Designing a minibinder against demethylmenaquinone methyltransferase

A surface that mixes oily side chains, charged groups and exposed backbone poses a chemical problem: a binder must shield the hydrocarbon from water without leaving polar groups buried and unpaired. Our site, on demethylmenaquinone methyltransferase from Deinococcus radiodurans, spreads such a mixture across helices, strands and loops. All structures and binding outcomes here are computational estimates, and none has been measured.

The target sequence is: MTAENRPPVGDKQDKGQAVQEMFASIAPRYDLLNRVLSLGVDRGWRRAAAAEALAHSPRRVLDVATGTGDFAIELKERAPQVEIVGSDFVPQMLDLARQKAGAKQLSIRFEEGDALRLPYPDASFDAVTCAFGFRNFADYTQGLAEMWRVLTPGGRLVLLEFPPPASGLFGAVFRLYFQHVLPRIGALVSGNAGAYTYLPESVLAFPEPERLAQMMRATGFRTRYRALTFGIAGMWVGDKR

The starting binder, 76 residues long, is: DELFESIVAIFIILMITFAAKNGLGDDDKDDDDDDDDKLTMKKFMKFSELFLKAYKSKNQKELYKLLKEFYKKFYG

Predicted complex (target, then binder):
């Protein structure tokens, strides 16, 4: 599984060209493929997570590991009156996030931050979100403690992640998704070969849904889990009392 | 070989995109059960089974045939 660490277009650019020519040869579907890849399979998942994060009418939301800002933008588009702050460890990602939000004329603050030591006061956000970044934390317990700390009493944490594949039909489809689809998406978006290798391995090592829910409860959250799309994605919702 | 892998990727994208957009397999979907939703789920599950069978047997022609049928039924 992990032996296939390189993107199809790495040192073999003529294979990338060959793949493009092959897609052209089945041309009735090529436009659909480009549309699906550009929209991302995870858009429905982000909408579900945004609905949970905004359910109690927060005034101020922190999106941790915001990356290039897709989820922060989803939140802001859905709730224009809410103050959205996006935090990420990588400044270059935040530069792209600012460009995307600016192009959409969305007022979102993007700030550099370490998820294990968030640069915010206790109880300063009514909701905290983390979409597809939590598996990259070096210390899950410390990350949960920080997200709990910056939440107001009554505030909500929403985590969106890929749980380990379940057994059965959809577990098999899920494993094929990570083997065949995500590497191609990653190559088209980032050009970063390391991301493909890390992503499949991090999914297999990620805690089972109930284990993460237990870790959240140990942190102090009242926690529930929702499987999305047959368990391909999962959402953990934690309320701070 | 590359054509086979591309057909597999497209098919998986279409299956997951349709399911995600329509809430298929989501927990806490409080929609009323209706016959159209049950029929759609049943047909989707059948295509998923056929997809895996064609994938495991490396049957590229069958896989492409299934992809066209899937697209027509769920996206057409």
């Amino acid at each position: 599984m992990t032996a296939e660490n390189r993107p199809p277009v790495g040192d073999k650019q003529d294979k990338g060209q060959a793949v493009q020519e092959m897609f052209a040869s089945i041309a009735p579907r090529y436009d659909l493929l480009n549309r699906v890849l550009s929209l991302g399979v995870d858009r429905g998942w982000r909408r579900a997570a945004a609905a949970e994060a905004l359910a109690h009418s927060p005034r101020r939301v922190l999106d941790v590991a915001t990356g290039t800002g897709d989820f922060a933008i989803e939140l802001k588009e859905r709730a224009p009156q809410v103050e959205i702050v996006g935090s990420d460890f990588v400044p270059q990602m935040l530069d792209l996030a600012r460009q995307k939000a600016g192009a959409k004329q969305l007022s979102i603050r993007f700030e550099e931050g370490d998820a294990l030591r968030l640069p915010y006061p206790d109880a300063s956000f009514d909701a905290v979100t983390c979409a597809f970044g939590f598996r990259n934390f070096a210390d899950y317990t410390q990350g949960l403690a920080e997200m709990w700390r910056v939440l107001t009493p009554g505030g909500r944490l929403v985590l969106l992640e890929f749980p380990p594949p379940a057994s059965g039909l959809f577990g098999a489809v899920f494993r094929l998704y990570f083997q065949h689809v995500l590497p191609r998406i990653g190559a088209l978006v980032s050009g970063n070969a390391g991301a493909y290798t890390y992503l499949p391995e991090s999914v297999l090592a990620f805690p089972e849904p109930e284990r993460l829910a237990q870790m959240m409860r140990a942190t102090g959250f009242r926690t529930r889990y929702r499987a999305l799309t047959f368990g391909i994605a999962g959402m953990w919702v934690g309320d701070k009392r | 070989d590359e054509l086979f892998e591309s057909i597999v990727a497209i098919f998986i994208i279409l299956m997951i995109t349709f399911a995600a957009k329509n809430g298929l397999g989501d927990d806490d979907k409080d929609d009323d059960d209706d016959d159209d939703d049950k029929l759609t789920m049943k047909k989707f599950m059948k295509f998923s089974e056929l997809f895996l069978k064609a994938y495991k047997s490396k049957n590229q022609k069958e896989l492409y045939k299934l992809l066209k049928e899937f697209y027509k039924k769920f996206y057409g």

Each step mutates the best design so far, called the template, and is compared with it.

Step 1 puts threonine in place of Ser6, glutamate in place of Lys21 and valine in place of Ser48. In the binder's first helix, Ser6 grazes target Arg184 and Lys21 has no steady partner; in its second, Ser48 rests on target Leu169. The result is predicted to be a better binder and becomes the template. Glu21 forms salt bridges with target Arg43 and Arg47, Val48 covers target Leu169 and Phe170, and Thr6 makes only glancing contacts. Complementary charge and added nonpolar burial are both plausible causes, but we cannot separate them.

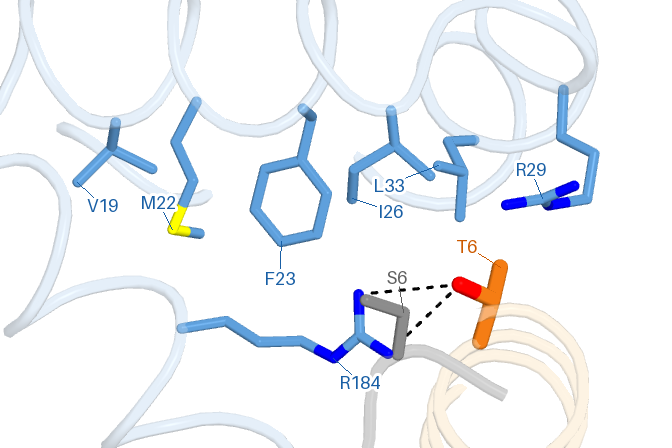
Threonine (orange) in place of Ser6 (gray), with target residues including Ile26 and Arg184 in blue. Only one of the repeated predictions is pictured each time, with dashes for its possible hydrogen bonds; the discussion ignores those that don't recur across predictions.

Step 2 tries tryptophan in place of Leu3, threonine in place of Leu24 and tyrosine in place of Asp28. Leu3, in the first helix, has no lasting target contact, while loop residues Leu24 and Asp28 touch target Phe230 and Arg226, respectively. If these mutations are introduced, binding is expected to weaken, so the template stays. The binder cannot be placed reliably, leaving its new contacts unknown. Losing leucine's hydrocarbon beside an aromatic ring may contribute.

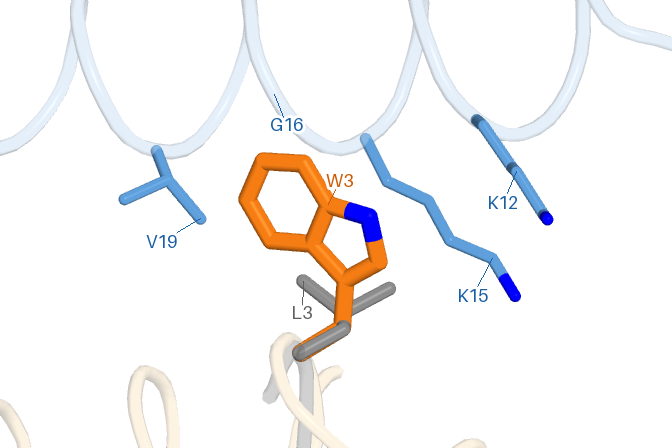
Tryptophan in place of Leu3, with the old binder laid onto the new pose, near target Lys12, Lys15, Gly16 and Val19.

Step 3 introduces lysine in place of Leu3, arginine in place of Thr17 and serine in place of Asp37. Only Thr17, in the first helix, steadily touches the target, at Leu39. Predicted binding deteriorates, and the mutations are dropped. Arg17 lies along target Leu39, Gly40 and Val41 and hydrogen-bonds to the Leu39 backbone, but approaches the positive target Arg43. Binder Leu52 also loses target Ala172 and Val173. These costs may outweigh the new contacts.

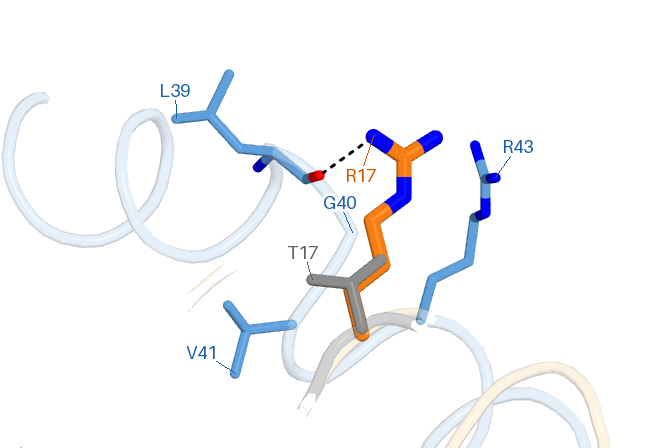
Arginine in place of Thr17, beside target Leu39, Gly40, Val41 and Arg43.

Step 4 combines serine in place of Asp1, which has no steady partner, with the same lysine in place of Leu3 and arginine in place of Thr17, the neighbor of target Leu39. Carrying these, the binder forms a modelled interaction that about matches that of the template, which is retained. Arg17 again bonds to the target's Leu39 backbone near Arg43, so attraction and repulsion may roughly cancel. The difference from step 3 points to binder positions 1 and 37, although neither contacts the target steadily.

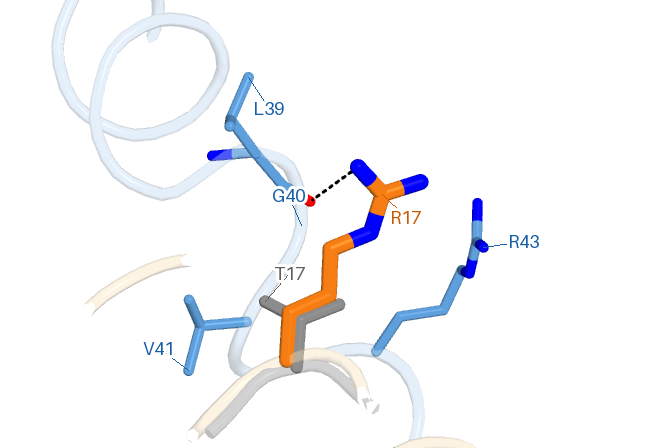
Arginine in place of Thr17, with target Leu39 through Val41 and Arg43.

Step 5 puts glutamate in place of Asp27, a loop residue that touches target Arg226 and hydrogen-bonds to the backbone of target Ala227. The prediction is essentially unaltered binding, and the template stands. Glu27 keeps the same contacts, probably because the carboxylate is preserved and pairing between backbones depends little on side-chain length.

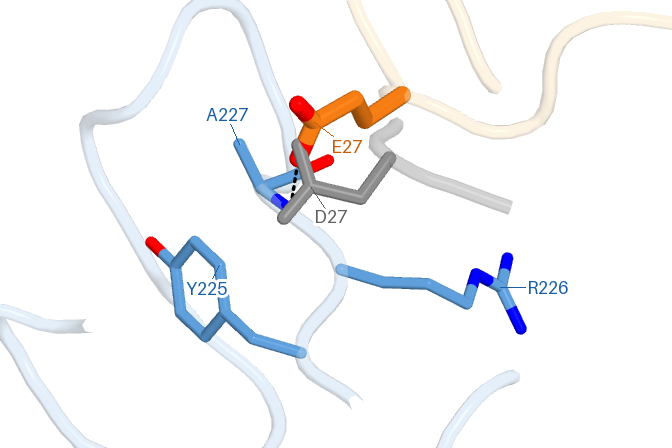
Glutamate in place of Asp27, alongside target Tyr225, Arg226 and Ala227.

Step 6 brings serine in place of Ala9, arginine in place of Thr17 and lysine in place of Ser57. Ala9, in the first helix, brushes target Val181, Thr17 meets target Leu39, and Ser57, in the second helix, has no steady partner. With these mutations, the binder ranks above the template in predicted binding and replaces it. Ser9 lightly contacts target His180, Val181 and Arg184, while Arg17 lies against target Leu39 and Val41, still near Arg43. Binder Ile13 gains target Leu37 and Val41, and binder Ile16 gains target Phe170. This wider nonpolar contact may explain the gain; arginine has now accompanied three different outcomes and cannot take the credit alone.

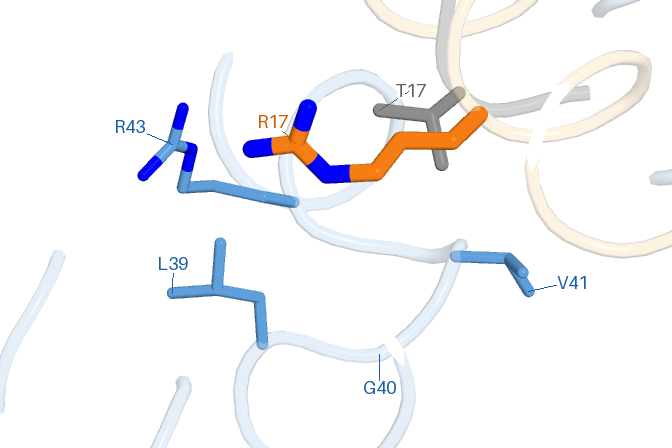
Arginine in place of Thr17, shown with target Leu39, Gly40, Val41 and Arg43.

Step 7 puts lysine in place of Met41, which leans on target Phe230 from the second helix. The computed verdict is a slightly better binder, and it becomes the template. Lys41 still touches the ring, presumably through its methylene groups, which would leave its charge in water. The contacts do not explain the small gain.

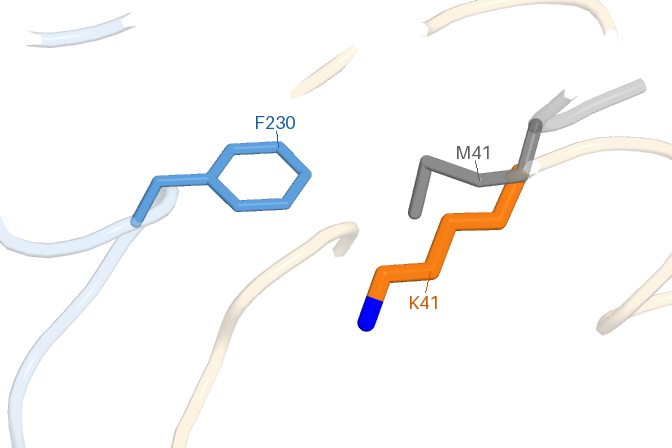
Lysine in place of Met41, next to target Phe230.

Step 8 tries tyrosine in place of Phe47, lysine in place of Glu49 and lysine in place of Glu62. Glu49 skims target Leu169 from the second helix; nearby Phe47 and third-helix Glu62 lack steady target contacts. If these changes are made, binding is predicted to weaken, so they are discarded. Lys49 settles against target Leu169, while the other two remain off the interface. Binder Ile16 loses target Phe170, and binder Asp28 nears the like-charged target Glu52, suggesting an indirect effect on the fit.

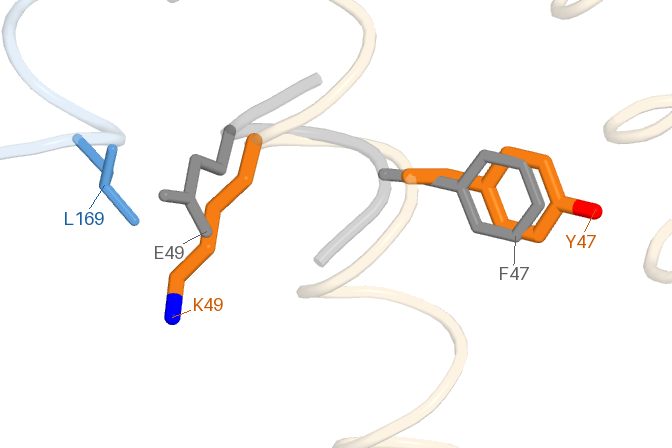
Lysine in place of Glu49 and tyrosine in place of Phe47, with target Leu169.

Step 9 introduces tyrosine in place of Thr6, valine in place of Ile16 and threonine in place of Arg17, all in the first helix. Thr6 currently touches target Leu33, and Arg17 bonds to the target backbone at Leu39 and Gly40. Ile16 nestles among target Val41, Trp45, Phe170, Val173, Tyr177 and Ile232. Modelled binding deteriorates, and the template is kept. Tyr6 bonds to the backbone of target Arg29 and Tyr30, but Val16 reaches only target Trp45, Tyr177 and Ile232, and Thr17 touches target Val41 without arginine's hydrogen bonds. An underfilled pocket is one plausible cause.

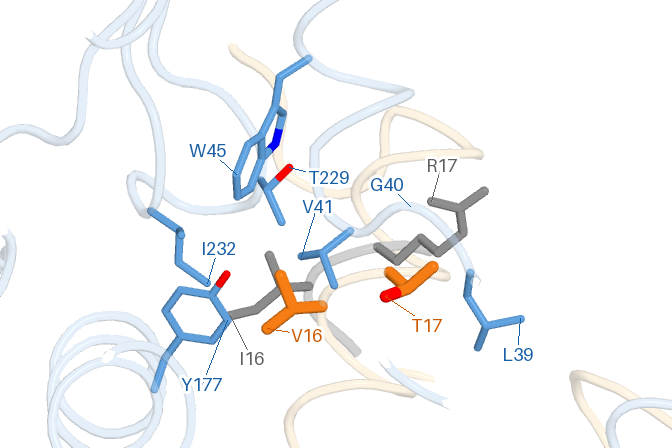
Valine in place of Ile16 and threonine in place of Arg17, among target residues including Leu39, Val41, Trp45, Tyr177 and Ile232.

Step 10 isolates lysine in place of Glu49, the residue grazing target Leu169. Carrying it, the binder is expected to bind about as strongly as the template, which stays. Lys49 makes fuller contact with that leucine, apparently to no net benefit. The loss in step 8 therefore probably involves the mutation at binder position 47, 62 or both.

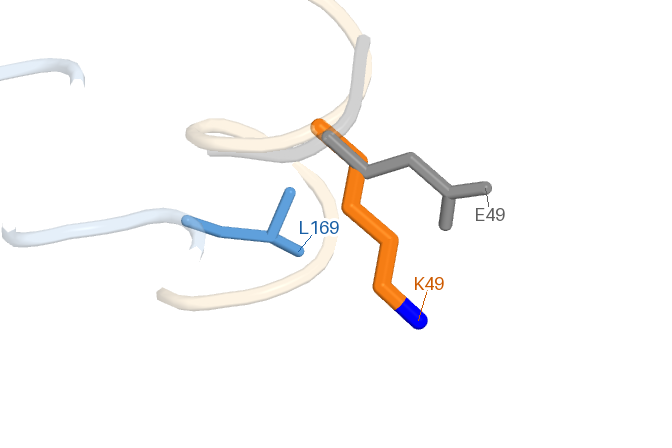
Lysine in place of Glu49, beside target Leu169.

Step 11 puts glutamate in place of Asp31, glutamate in place of Asp35 and alanine in place of Asp37. These sit in the loop and early second helix, without steady target partners. The calculation gives slightly improved binding, and this design becomes the template. The new residues also stay off the interface, but binder Ile16, Ala19 and Ala20 gain target Leu39, Phe230 and Val41, respectively, as some other contacts lapse. Glutamate and alanine favor helices more than aspartate does, so the benefit may be structural.

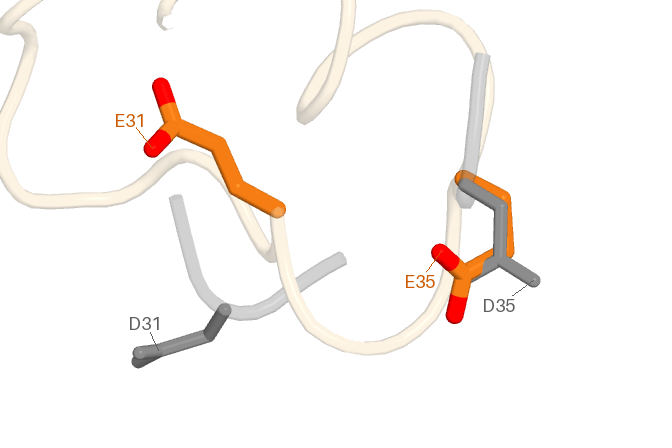
Glutamate in place of both Asp31 and Asp35, with the old binder laid onto the new pose and no target residue near enough to draw.

Step 12 tries histidine in place of Val8, leucine in place of Ile16 and leucine in place of Asp27. Val8 meets target His180 from the first helix, Ile16 contacts target Leu39, Phe170, Tyr177 and Ile232, and Asp27 bonds to target Ala227. With these mutations, the binder ranks far below the template in predicted binding and is set aside. No trustworthy arrangement of the complex emerges. Altered branching at position 16, a lost carboxylate at 27 or a larger polar group at 8 could each be responsible.

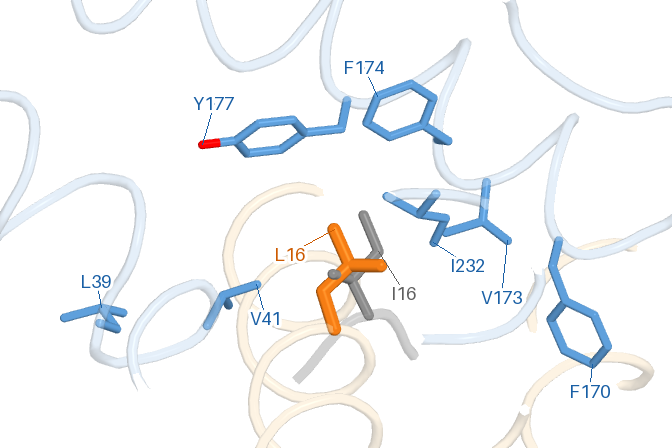
Leucine in place of Ile16, amid target residues including Leu39, Phe170, Tyr177 and Ile232.

Step 13 brings valine in place of Asp26, phenylalanine in place of Met45 and isoleucine in place of Leu52. Loop residue Asp26 touches target Leu228 and bonds to the backbone of target Thr229. In the second helix, Met45 spans target Leu169 and Phe230, and Leu52 covers target Leu169, Ala172 and Val173. This is predicted to be a far worse binder, and the template remains. Val26 cannot make aspartate's hydrogen bond and meets target Arg226 instead, Phe45 shifts to target Phe170, and Ile52 keeps only target Leu169. Both loop and helix probably fit less well.

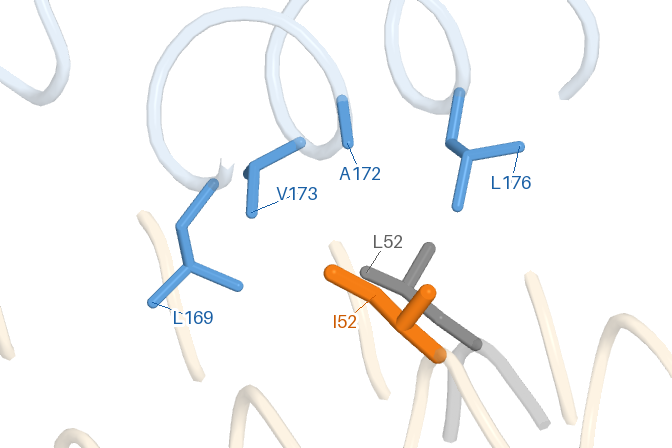
Isoleucine in place of Leu52, facing target Leu169, Ala172, Val173 and Leu176.

Step 14 introduces alanine in place of Ser9, leucine in place of Met15 and lysine in place of Glu49. Ser9 brushes target His180, Val181 and Arg184, first-helix Met15 rests on target Val173, and Glu49 now lies against target Leu169. If these mutations are introduced, binding is expected to weaken, so they are not kept. Ala9 contacts target Arg184 and Lys49 retains target Leu169, but Leu15 only skims target Phe170 and Val173. Since Lys49 alone is neutral on an earlier template, suspicion falls on positions 9 and 15.

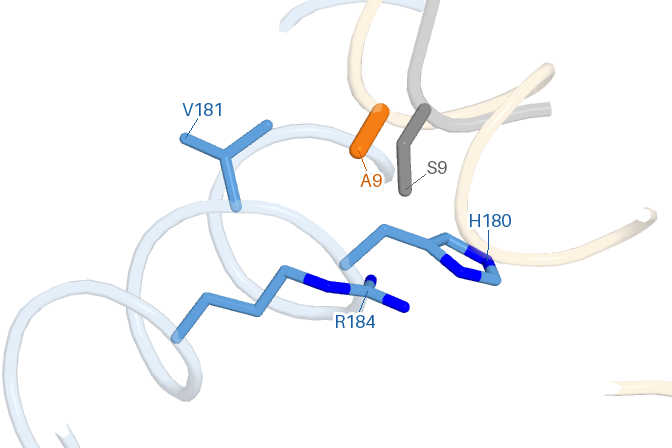
Alanine in place of Ser9, near target His180, Val181 and Arg184.

The best design overall comes from step 11 and carries Thr6, Ser9, Arg17, Glu21, Glu31, Glu35, Ala37, Lys41 and Val48. It is predicted to bind far better than the start, with moderate confidence in the modelled interface.

Its sequence is: DELFETIVSIFIILMIRFAAENGLGDDDKDEDDDEDAKLTKKKFMKFVELFLKAYKKKNQKELYKLLKEFYKKFYG

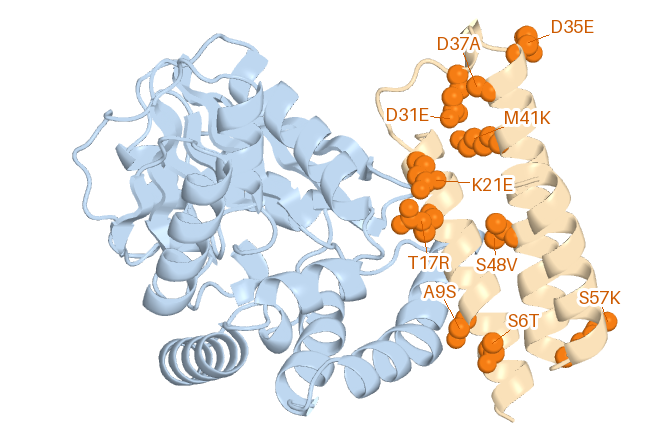
The whole final complex, with the target pale blue, the binder pale orange and side chains that differ from the start as orange spheres.

The predictions favor a binder that covers the target's nonpolar surface with closely fitted side chains. In the first helix, Ile12, Ile13, Met15 and Ile16 together cover target Leu39, Ile232 and the helical face from Phe170 to Val181. In the second, Phe44, Met45, Val48, Phe51 and Leu52 cover the target from Leu169 to Leu176 and, with binder Leu24 and Lys41, target Phe230.

Around this core, they favor polar partners: binder Gly25, Asp26 and an acidic residue at 27 for the target backbone between Ala227 and Phe230, Glu5 and Tyr55 for target His180, and Thr6 for target Arg184. Binder Ser9, Arg17 and Glu21 belong to favorable combinations, though their individual worth is unresolved and the Glu21 salt bridges are absent from the final model. On the evidence of grouped mutations, the predictions argue against reshaping binder Met15, Ile16, Met45 or Leu52, making Leu24 polar, or putting hydrocarbon in place of the loop carboxylates at 26 and 27.